The target was an acyltransferase from Cyanobacteriota, possibly a single domain of it: MTLHPKVNPTRRYQLACEQMPLAVYREVAAHLQQVRGVQTELIWQQSQTFDYQQSQIGGLWIEQPVDLDATEQRYLETILAFYQERYGLWVTKDPA

The starting binder was this nanobody: QVQLVESGGALVQPGGSLRLSCAASGFPISRYTTRWYRQAPGKEREWVAGINSVTIYLSYEDSVKGRFTISRDDARNTVYLQMNSLKPEDTAVYYCAAGSSVDAYYEEDFKYWGQGTQVTVSS

A model of the two together, with the target as the first chain:
């Protein structure tokens, strides 16, 4: 017997790649949204200085179903691995 | 030089608990997707649980869901497998494995392996 309405719960987490340019963040976001059920949003970085070569993006948050199918989960991780190989490590941002 | 050392394997009675440790040296464990595998006598090695390096996604083989919990302590550079409600079917050598790619998935993607620790569940 179910005491709650049916819900498709999601999990959210934030990633950053220090040297990644804005255009690449946009590519990452677009690729990740091809994964079924995945949503993304760019996080704008507050900066004391403006630098054309520095990304104005503080990171990328990802929202995905908790029960994402294993094949889709692997696809998501493959996308992240592709960009990590080219642009450097993804760092998970902790809540302050 | 990357090394993984498992510890914590023991003989326990059914219903008991154990915590396995996988201590990493030569690299930060947080950079690697880490999995526990196990191999019972006469059987193929099977995946048990995993923690993704980047997404922190935790995954479990169906027969251990709700009984086993994988976790990672970055300060101690160690991955743990807490095993509760142990059954005789859990008897196996348990291996810790690490893969450098965010998308490490197939057994061959895991290039670094410990030597294993024996878990025996019997009356």

Every effect on binding described here, like every structure, was predicted by computation and not measured.

## Design 1: S100L

We begin with S100L in the binder's CDR3 loop, numbering each chain sequentially. Ser100 only grazed the target's Gln84. The variant outperformed the starting nanobody in silico and became the working design. Leucine also made only glancing contact with Gln84, so the contacts did not explain the gain.

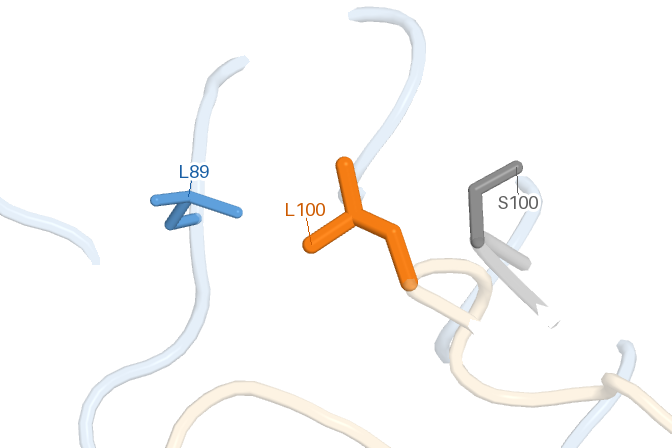
S100L is shown near the target's Leu89, with the old side chain in gray, the new one in orange and the target in blue. In every panel, a dashed line is a polar contact in that particular model; a bond that most other predictions lack is treated as absent in the text.

## Design 2: D103E

D103E lengthened an acidic side chain in CDR3, where Asp103 rested against Glu77, Thr78 and Ala81 on a target helix. In silico it performed about the same as the working design, so aspartate stayed. Glutamate reached along the helix to Ala81 and Glu85 and hydrogen-bonded to Gln84, while some CDR2 contacts shifted. Repulsion from the similarly charged Glu85 may have offset the new bond.

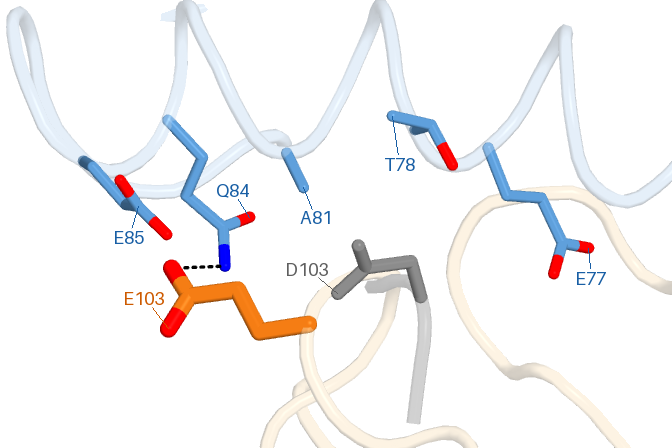
D103E is shown with the target's Glu77, Thr78, Ala81, Gln84 and Glu85.

## Design 3: V102Y/D103Q/Y105Q

Now consider V102Y/D103Q/Y105Q, all in CDR3. Val102 lay against the target's Glu77, Ala81 and Gln84, Asp103 against its Glu77, Thr78 and Ala81, and Tyr105 against its Arg74. This combination underperformed the working design by a wide margin in silico. The nanobody could not be placed reliably on the target. Tyrosine at 102 may have crowded the helix, but no single substitution could be blamed.

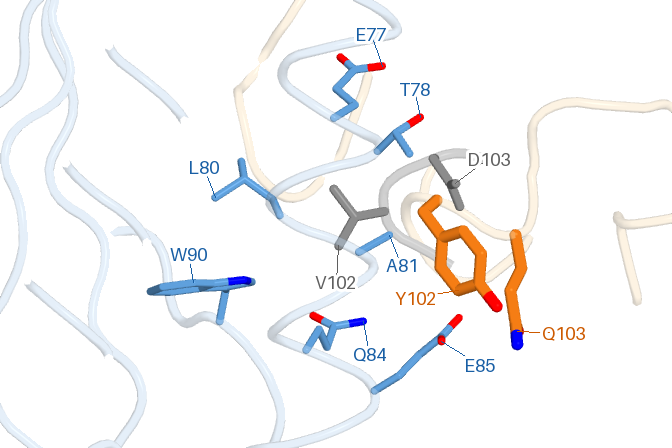
V102Y and D103Q are laid onto the earlier design's pose, near target residues including Glu77, Leu80, Ala81 and Gln84.

## Design 4: Y105S

Y105S removed the aromatic ring that the binder's Tyr105 laid against the target's Arg74. The design underperformed in silico and was set aside. Serine did form a hydrogen bond to Arg74, but that was probably a poor exchange for a broad ring lying along the arginine side chain.

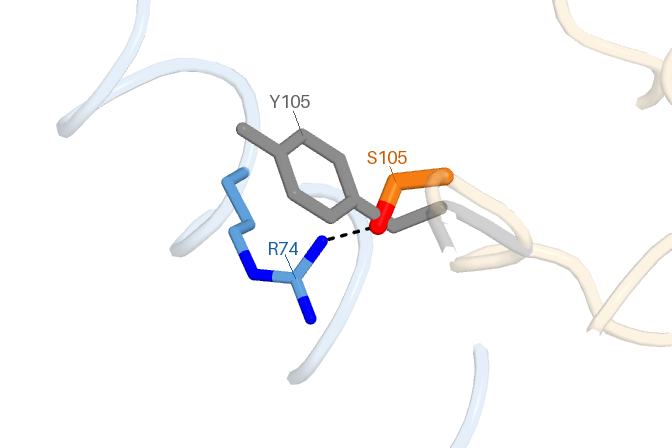
Y105S is shown beside the target's Arg74.

## Design 5: V102S

With V102S, a small polar residue replaced the binder valine that sat against the target's Glu77, Ala81 and Gln84. In silico, it greatly underperformed the working design, and no dependable binding pose emerged. Valine presumably covered a nonpolar patch on the helix, where serine would offer less surface and a hydroxyl that is costly to bury.

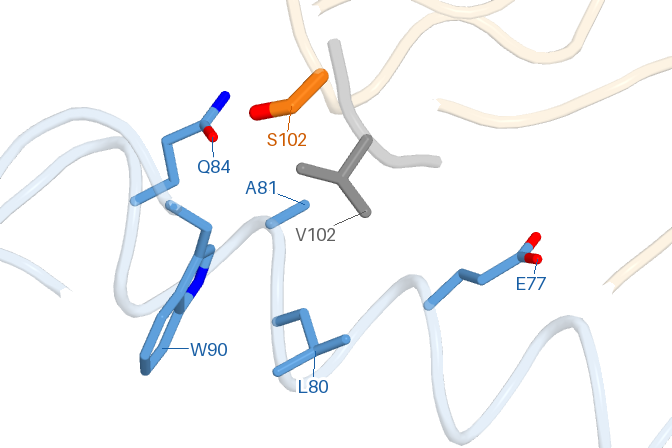
V102S is laid onto the earlier design's pose, among the target's Glu77, Leu80, Ala81, Gln84 and Trp90.

## Design 6: T55K

T55K takes us to CDR2. There, Thr55 made a backbone hydrogen bond with the target's Arg11, leaned on its Tyr13 and hydrogen-bonded to its Glu77, linking a strand to the helix. The lysine variant underperformed severely in silico, and its position on the target was uncertain. Although lysine's charge complements glutamate, its long chain probably could not reproduce threonine's compact fit.

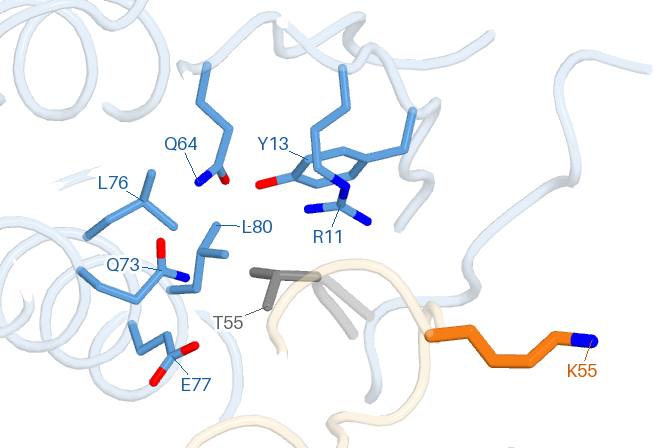
T55K is laid onto the earlier design's pose, with target neighbors including Arg11, Tyr13 and Glu77.

## Design 7: I56L/D103A/Y105R

I56L/D103A/Y105R spanned CDR2 and CDR3. Ile56 touched the target's Thr92, Asp103 its Glu77, Thr78 and Ala81, and Tyr105 its Arg74. Together, the substitutions heavily underperformed the working design in silico. There was no trustworthy pose to inspect. Bringing a positive charge toward Arg74 was one plausible cause, though this design could not separate it from the other changes.

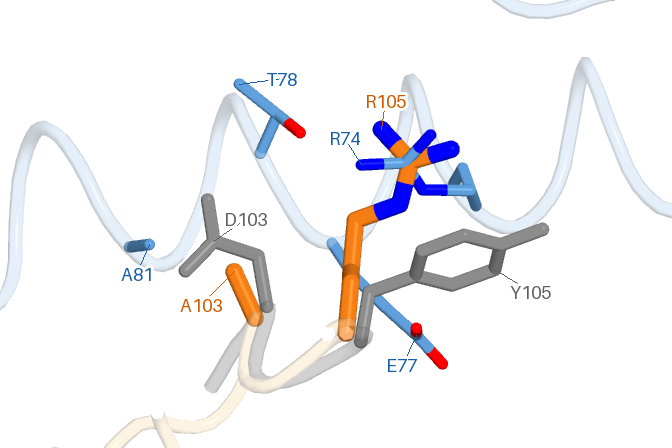
D103A and Y105R are laid onto the earlier design's pose, facing the target's Arg74, Glu77, Thr78 and Ala81.

## Design 8: N52Y/I56L/D103S

Next came N52Y/I56L/D103S. Asn52, in CDR2, lay against the target's Glu77 and hydrogen-bonded to it. Ile56 met the target's Thr92, and Asp103 its Glu77, Thr78 and Ala81. The variant underperformed sharply in silico, with no clear binding arrangement. A bulky tyrosine may have disrupted the bond to Glu77, although the accompanying substitutions could also have contributed.

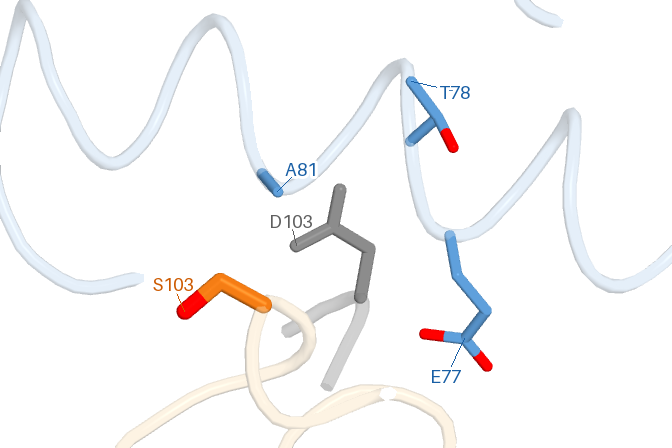
D103S is shown with the target's Glu77, Thr78 and Ala81.

## Design 9: T55S

T55S kept the hydroxyl but removed a methyl group from the binder's Thr55, which contacted the target's Arg11, Tyr13 and Glu77. How much did that matter? In silico, the design underperformed by a large margin, and the complex could not be modelled with confidence. Since serine can in principle make the same hydrogen bonds, the methyl probably supplied packing or held the hydroxyl in position.

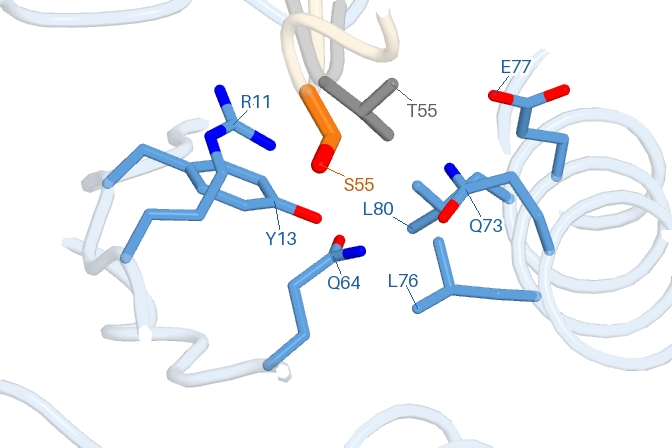
T55S is laid onto the earlier design's pose, among target residues including Arg11, Tyr13, Glu77 and Leu80.

## Design 10: Y105L

Y105L put an aliphatic side chain in place of the binder tyrosine that rested on the target's Arg74. Leucine strongly underperformed in silico, leaving the working design unchanged. No reliable pose was found. Hydrophobicity alone seemed insufficient here, perhaps because leucine offers arginine neither a flat aromatic face nor a hydrogen-bonding group.

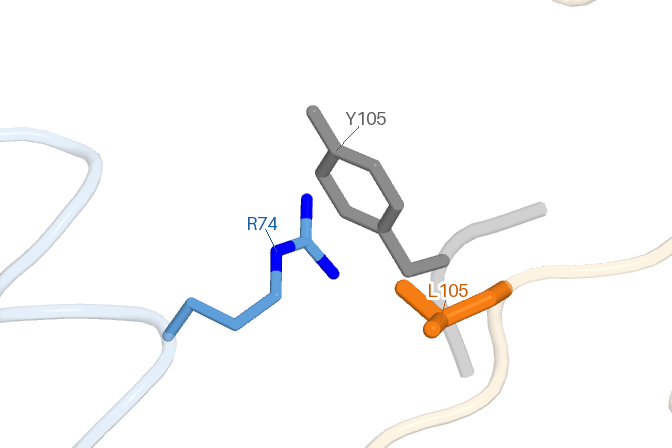
Y105L is shown next to the target's Arg74.

## Design 11: Y57Q

Back in CDR2, Y57Q replaced a tyrosine that lay against the target's Gln73. This variant far outperformed the working design in silico and took its place, carrying S100L along.

Gln57 kept the Gln73 contact and added a hydrogen bond to the target's Arg11. Elsewhere, the binder's Thr55 settled against the target's Glu77, and the binder's Asp103 gained a hydrogen bond to the target's Thr78. A slimmer polar side chain may have let both loops seat better, so the benefit need not have come from the Arg11 bond alone.

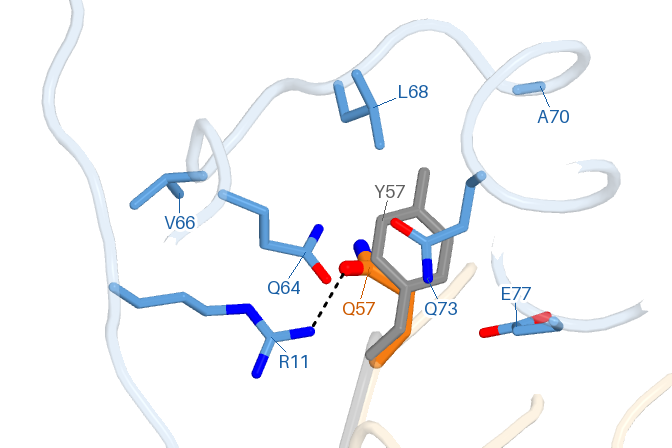
Y57Q is shown among target residues including Arg11, Gln64, Gln73 and Glu77.

## Design 12: V102S

V102S was then made in the new working design, where Val102 touched the target's Leu80 as well as Glu77, Ala81 and Gln84. Once more it greatly underperformed in silico and gave no convincing pose. The improvement in CDR2 apparently could not make up for losing nonpolar contact with the helix.

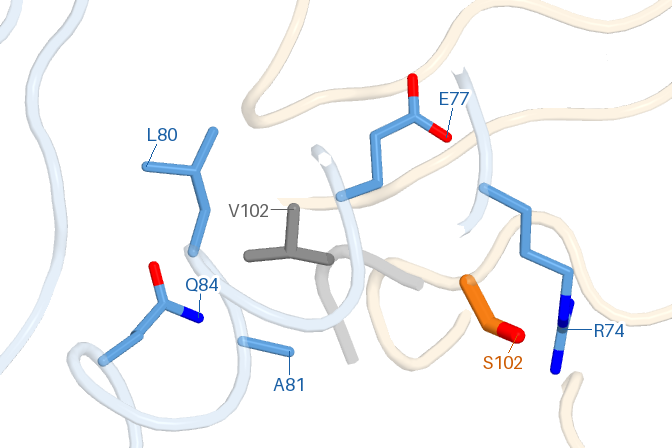
V102S is laid onto the earlier design's pose, near the target's Arg74, Glu77, Leu80, Ala81 and Gln84.

## Design 13: N52R/V54W/V102Y

N52R/V54W/V102Y enlarged three binder side chains. Asn52 hydrogen-bonded to the target's Glu77, and Val102 covered its Glu77, Leu80, Ala81 and Gln84. Val54 nestled against the target's Leu15 and Trp90, with a backbone hydrogen bond to its Thr92. In silico the trio underperformed drastically, and its placement was unresolved. Crowding at closely fitted positions seemed likely, but each substitution's share remained unknown.

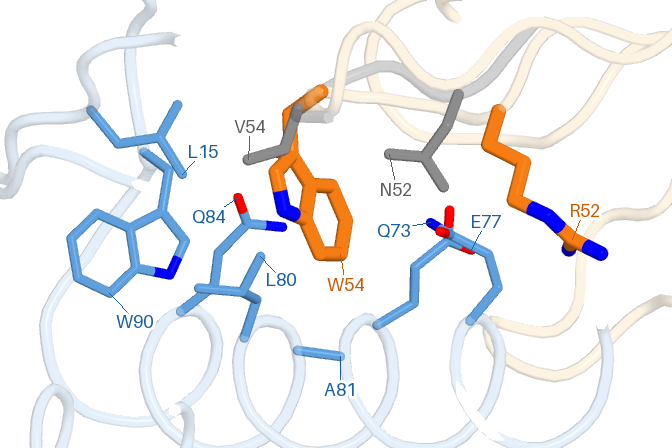
V54W and N52R are shown with target residues including Leu15, Glu77, Leu80 and Trp90.

## Design 14: Q57Y/D103A/Y105L

In Q57Y/D103A/Y105L, the binder's position 57 returned to tyrosine. Gln57 had contacted the target's Arg11 and Gln73, Asp103 its Glu77, Thr78 and Ala81, and Tyr105 its Arg74. The result underperformed the working design by a long way in silico, without a credible pose. That agreed with the separate comparisons at 57 and 105, and left the effect of D103A undetermined.

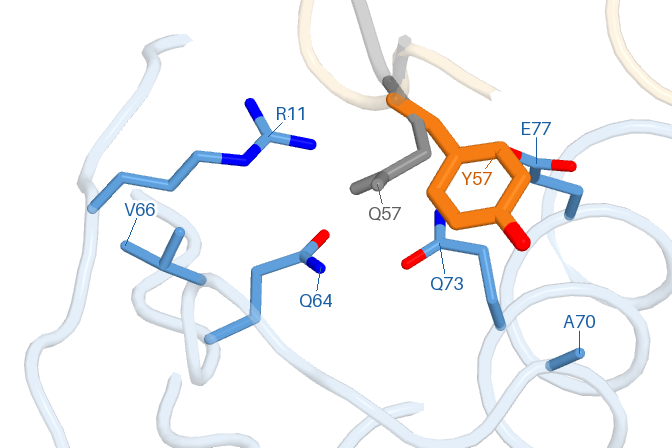
Q57Y is laid onto the earlier design's pose, near target residues including Arg11, Gln73 and Glu77.

## Design 15: I56L/Q57H/V102L

Now take I56L/Q57H/V102L. Ile56 rested on the target's Thr92, Gln57 hydrogen-bonded to its Arg11 and touched its Gln73, and Val102 met its Glu77, Leu80, Ala81 and Gln84. The combination outperformed the working design in silico, and all three substitutions were carried forward alongside S100L.

Both new leucines kept their predecessors' partners, while His57 stayed against Gln73 but lost the Arg11 bond. Leu102 may have filled the nonpolar patch more fully than valine, though none of these substitutions was tested alone, so the credit belonged to the set.

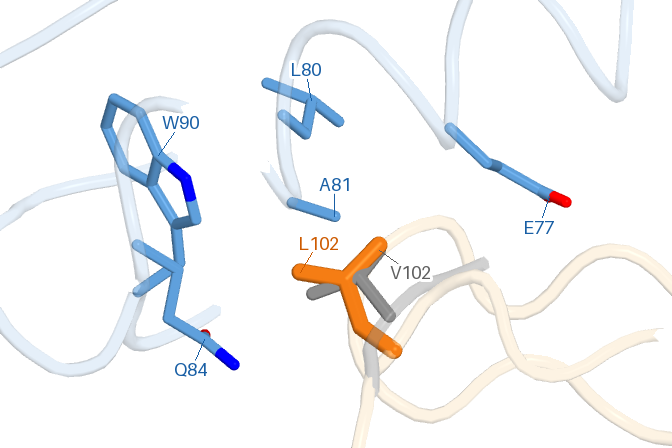
V102L is shown against the target's Glu77, Leu80, Ala81, Gln84 and Trp90.

## Design 16: T55Y

T55Y introduced an aromatic ring where the binder's Thr55 fitted against the target's Tyr13 and Glu77, with hydrogen bonds to Arg11 and Glu77. Compared with the new working design, it underperformed severely in silico. No pose could be assigned with confidence. Taken with lysine and serine, tyrosine suggested that this site depended on threonine's short, branched shape.

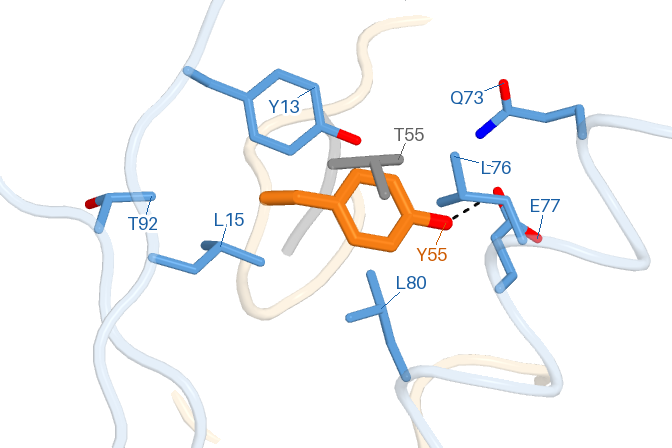
T55Y is shown among target residues including Tyr13, Leu15, Glu77 and Leu80.

## Design 17: Y105R

Y105R, this time on its own, replaced the binder ring lying on the target's Arg74. The arginine variant underperformed heavily in silico. Arg105 found no lasting contact with the target, and the binder's Asp103 lost its hold on the target's Glu77 and Thr78, including the hydrogen bond. Repulsion between the arginines may have compounded the loss of the ring and displaced this part of CDR3.

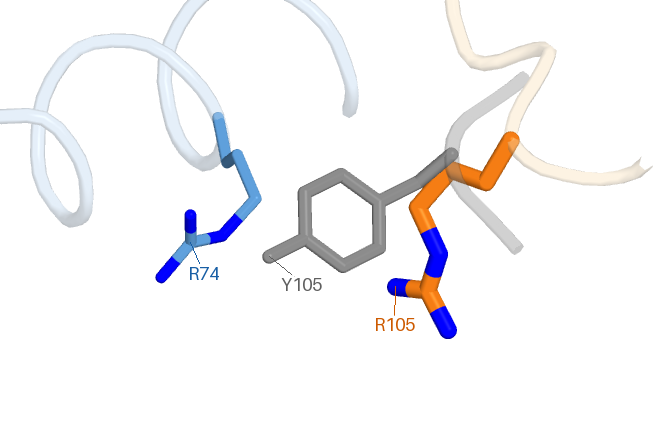
Y105R is shown with the target's Arg74.

## Design 18: Y105E

What about the opposite charge? Y105E placed an acid where the binder's Tyr105 met the target's Arg74. In silico, it too underperformed by a wide margin. Glu105 scarcely brushed Arg74. The binder's Asp103 lost its contact with the target's Glu77 and its hydrogen bond to Thr78, while Arg31 in CDR1 parted from the target's Leu89. Complementary charge apparently could not replace the ring's packing.

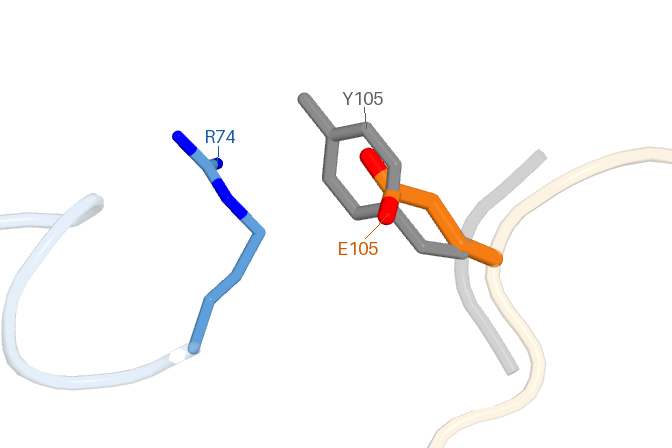
Y105E is shown near the target's Arg74.

## Design 19: N52K

N52K exchanged the binder asparagine that touched and hydrogen-bonded to the target's Glu77 for a positively charged lysine. It greatly underperformed in silico, and the working design stood. The binding geometry was left uncertain. A salt bridge was conceivable, but lysine was probably too long for a space that suited a short amide.

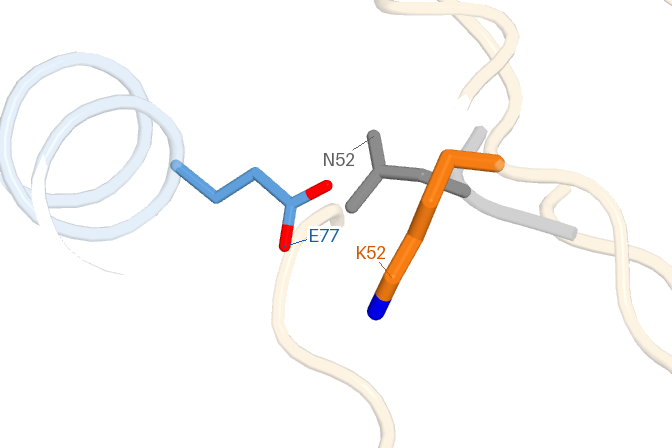
N52K is shown beside the target's Glu77.

## What the predictions favored

The best overall was design 15, which carried I56L/Y57H/S100L/V102L relative to the starting nanobody and far outperformed it in silico, with a confidently modelled interface.

Its sequence was: QVQLVESGGALVQPGGSLRLSCAASGFPISRYTTRWYRQAPGKEREWVAGINSVTLHLSYEDSVKGRFTISRDDARNTVYLQMNSLKPEDTAVYYCAAGLSLDAYYEEDFKYWGQGTQVTVSS

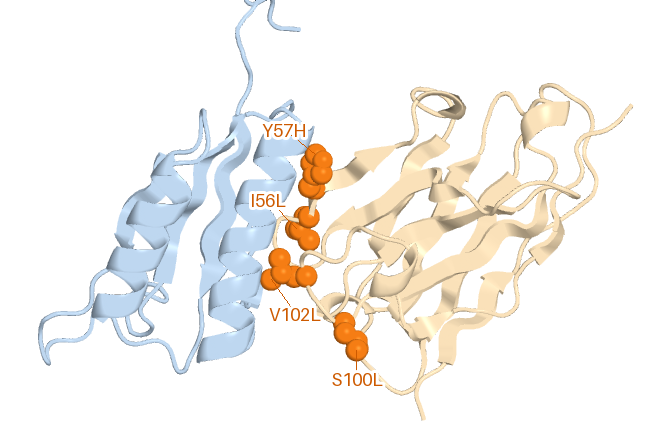
The whole final complex is shown with the target in pale blue, the binder in pale orange and the side chains that differ from the start as orange spheres.

So what did this target want from a binder? In CDR2, the predictions favored compact hydrogen-bonding residues facing the target's Glu77: asparagine at 52 and threonine at 55, where even serine fell far short. Val54 and Leu56 supplied nonpolar contact with the target's Leu15, Trp90 and Thr92, though neither position was varied alone. At 57, beside the target's Gln73, a polar residue smaller than tyrosine was preferred, either glutamine or, as part of a combination, histidine.

In CDR3, the predictions favored valine or leucine at 102, against the target helix around Leu80 and Ala81, and tyrosine at 105, against the target's Arg74. Position 103 accepted either acid, and leucine at 100 helped for reasons the contacts did not reveal. CDR1 added a contact between Arg31 and the target's Leu89, whose importance went untested.

For predicted binding, the things to avoid were replacing the binder's Thr55 or Tyr105, shrinking 102 to serine, and enlarging 52, 54 and 102 together. Nor did it pay to place an opposite charge near the target's Glu77 or Arg74 at the expense of a side chain that already fitted.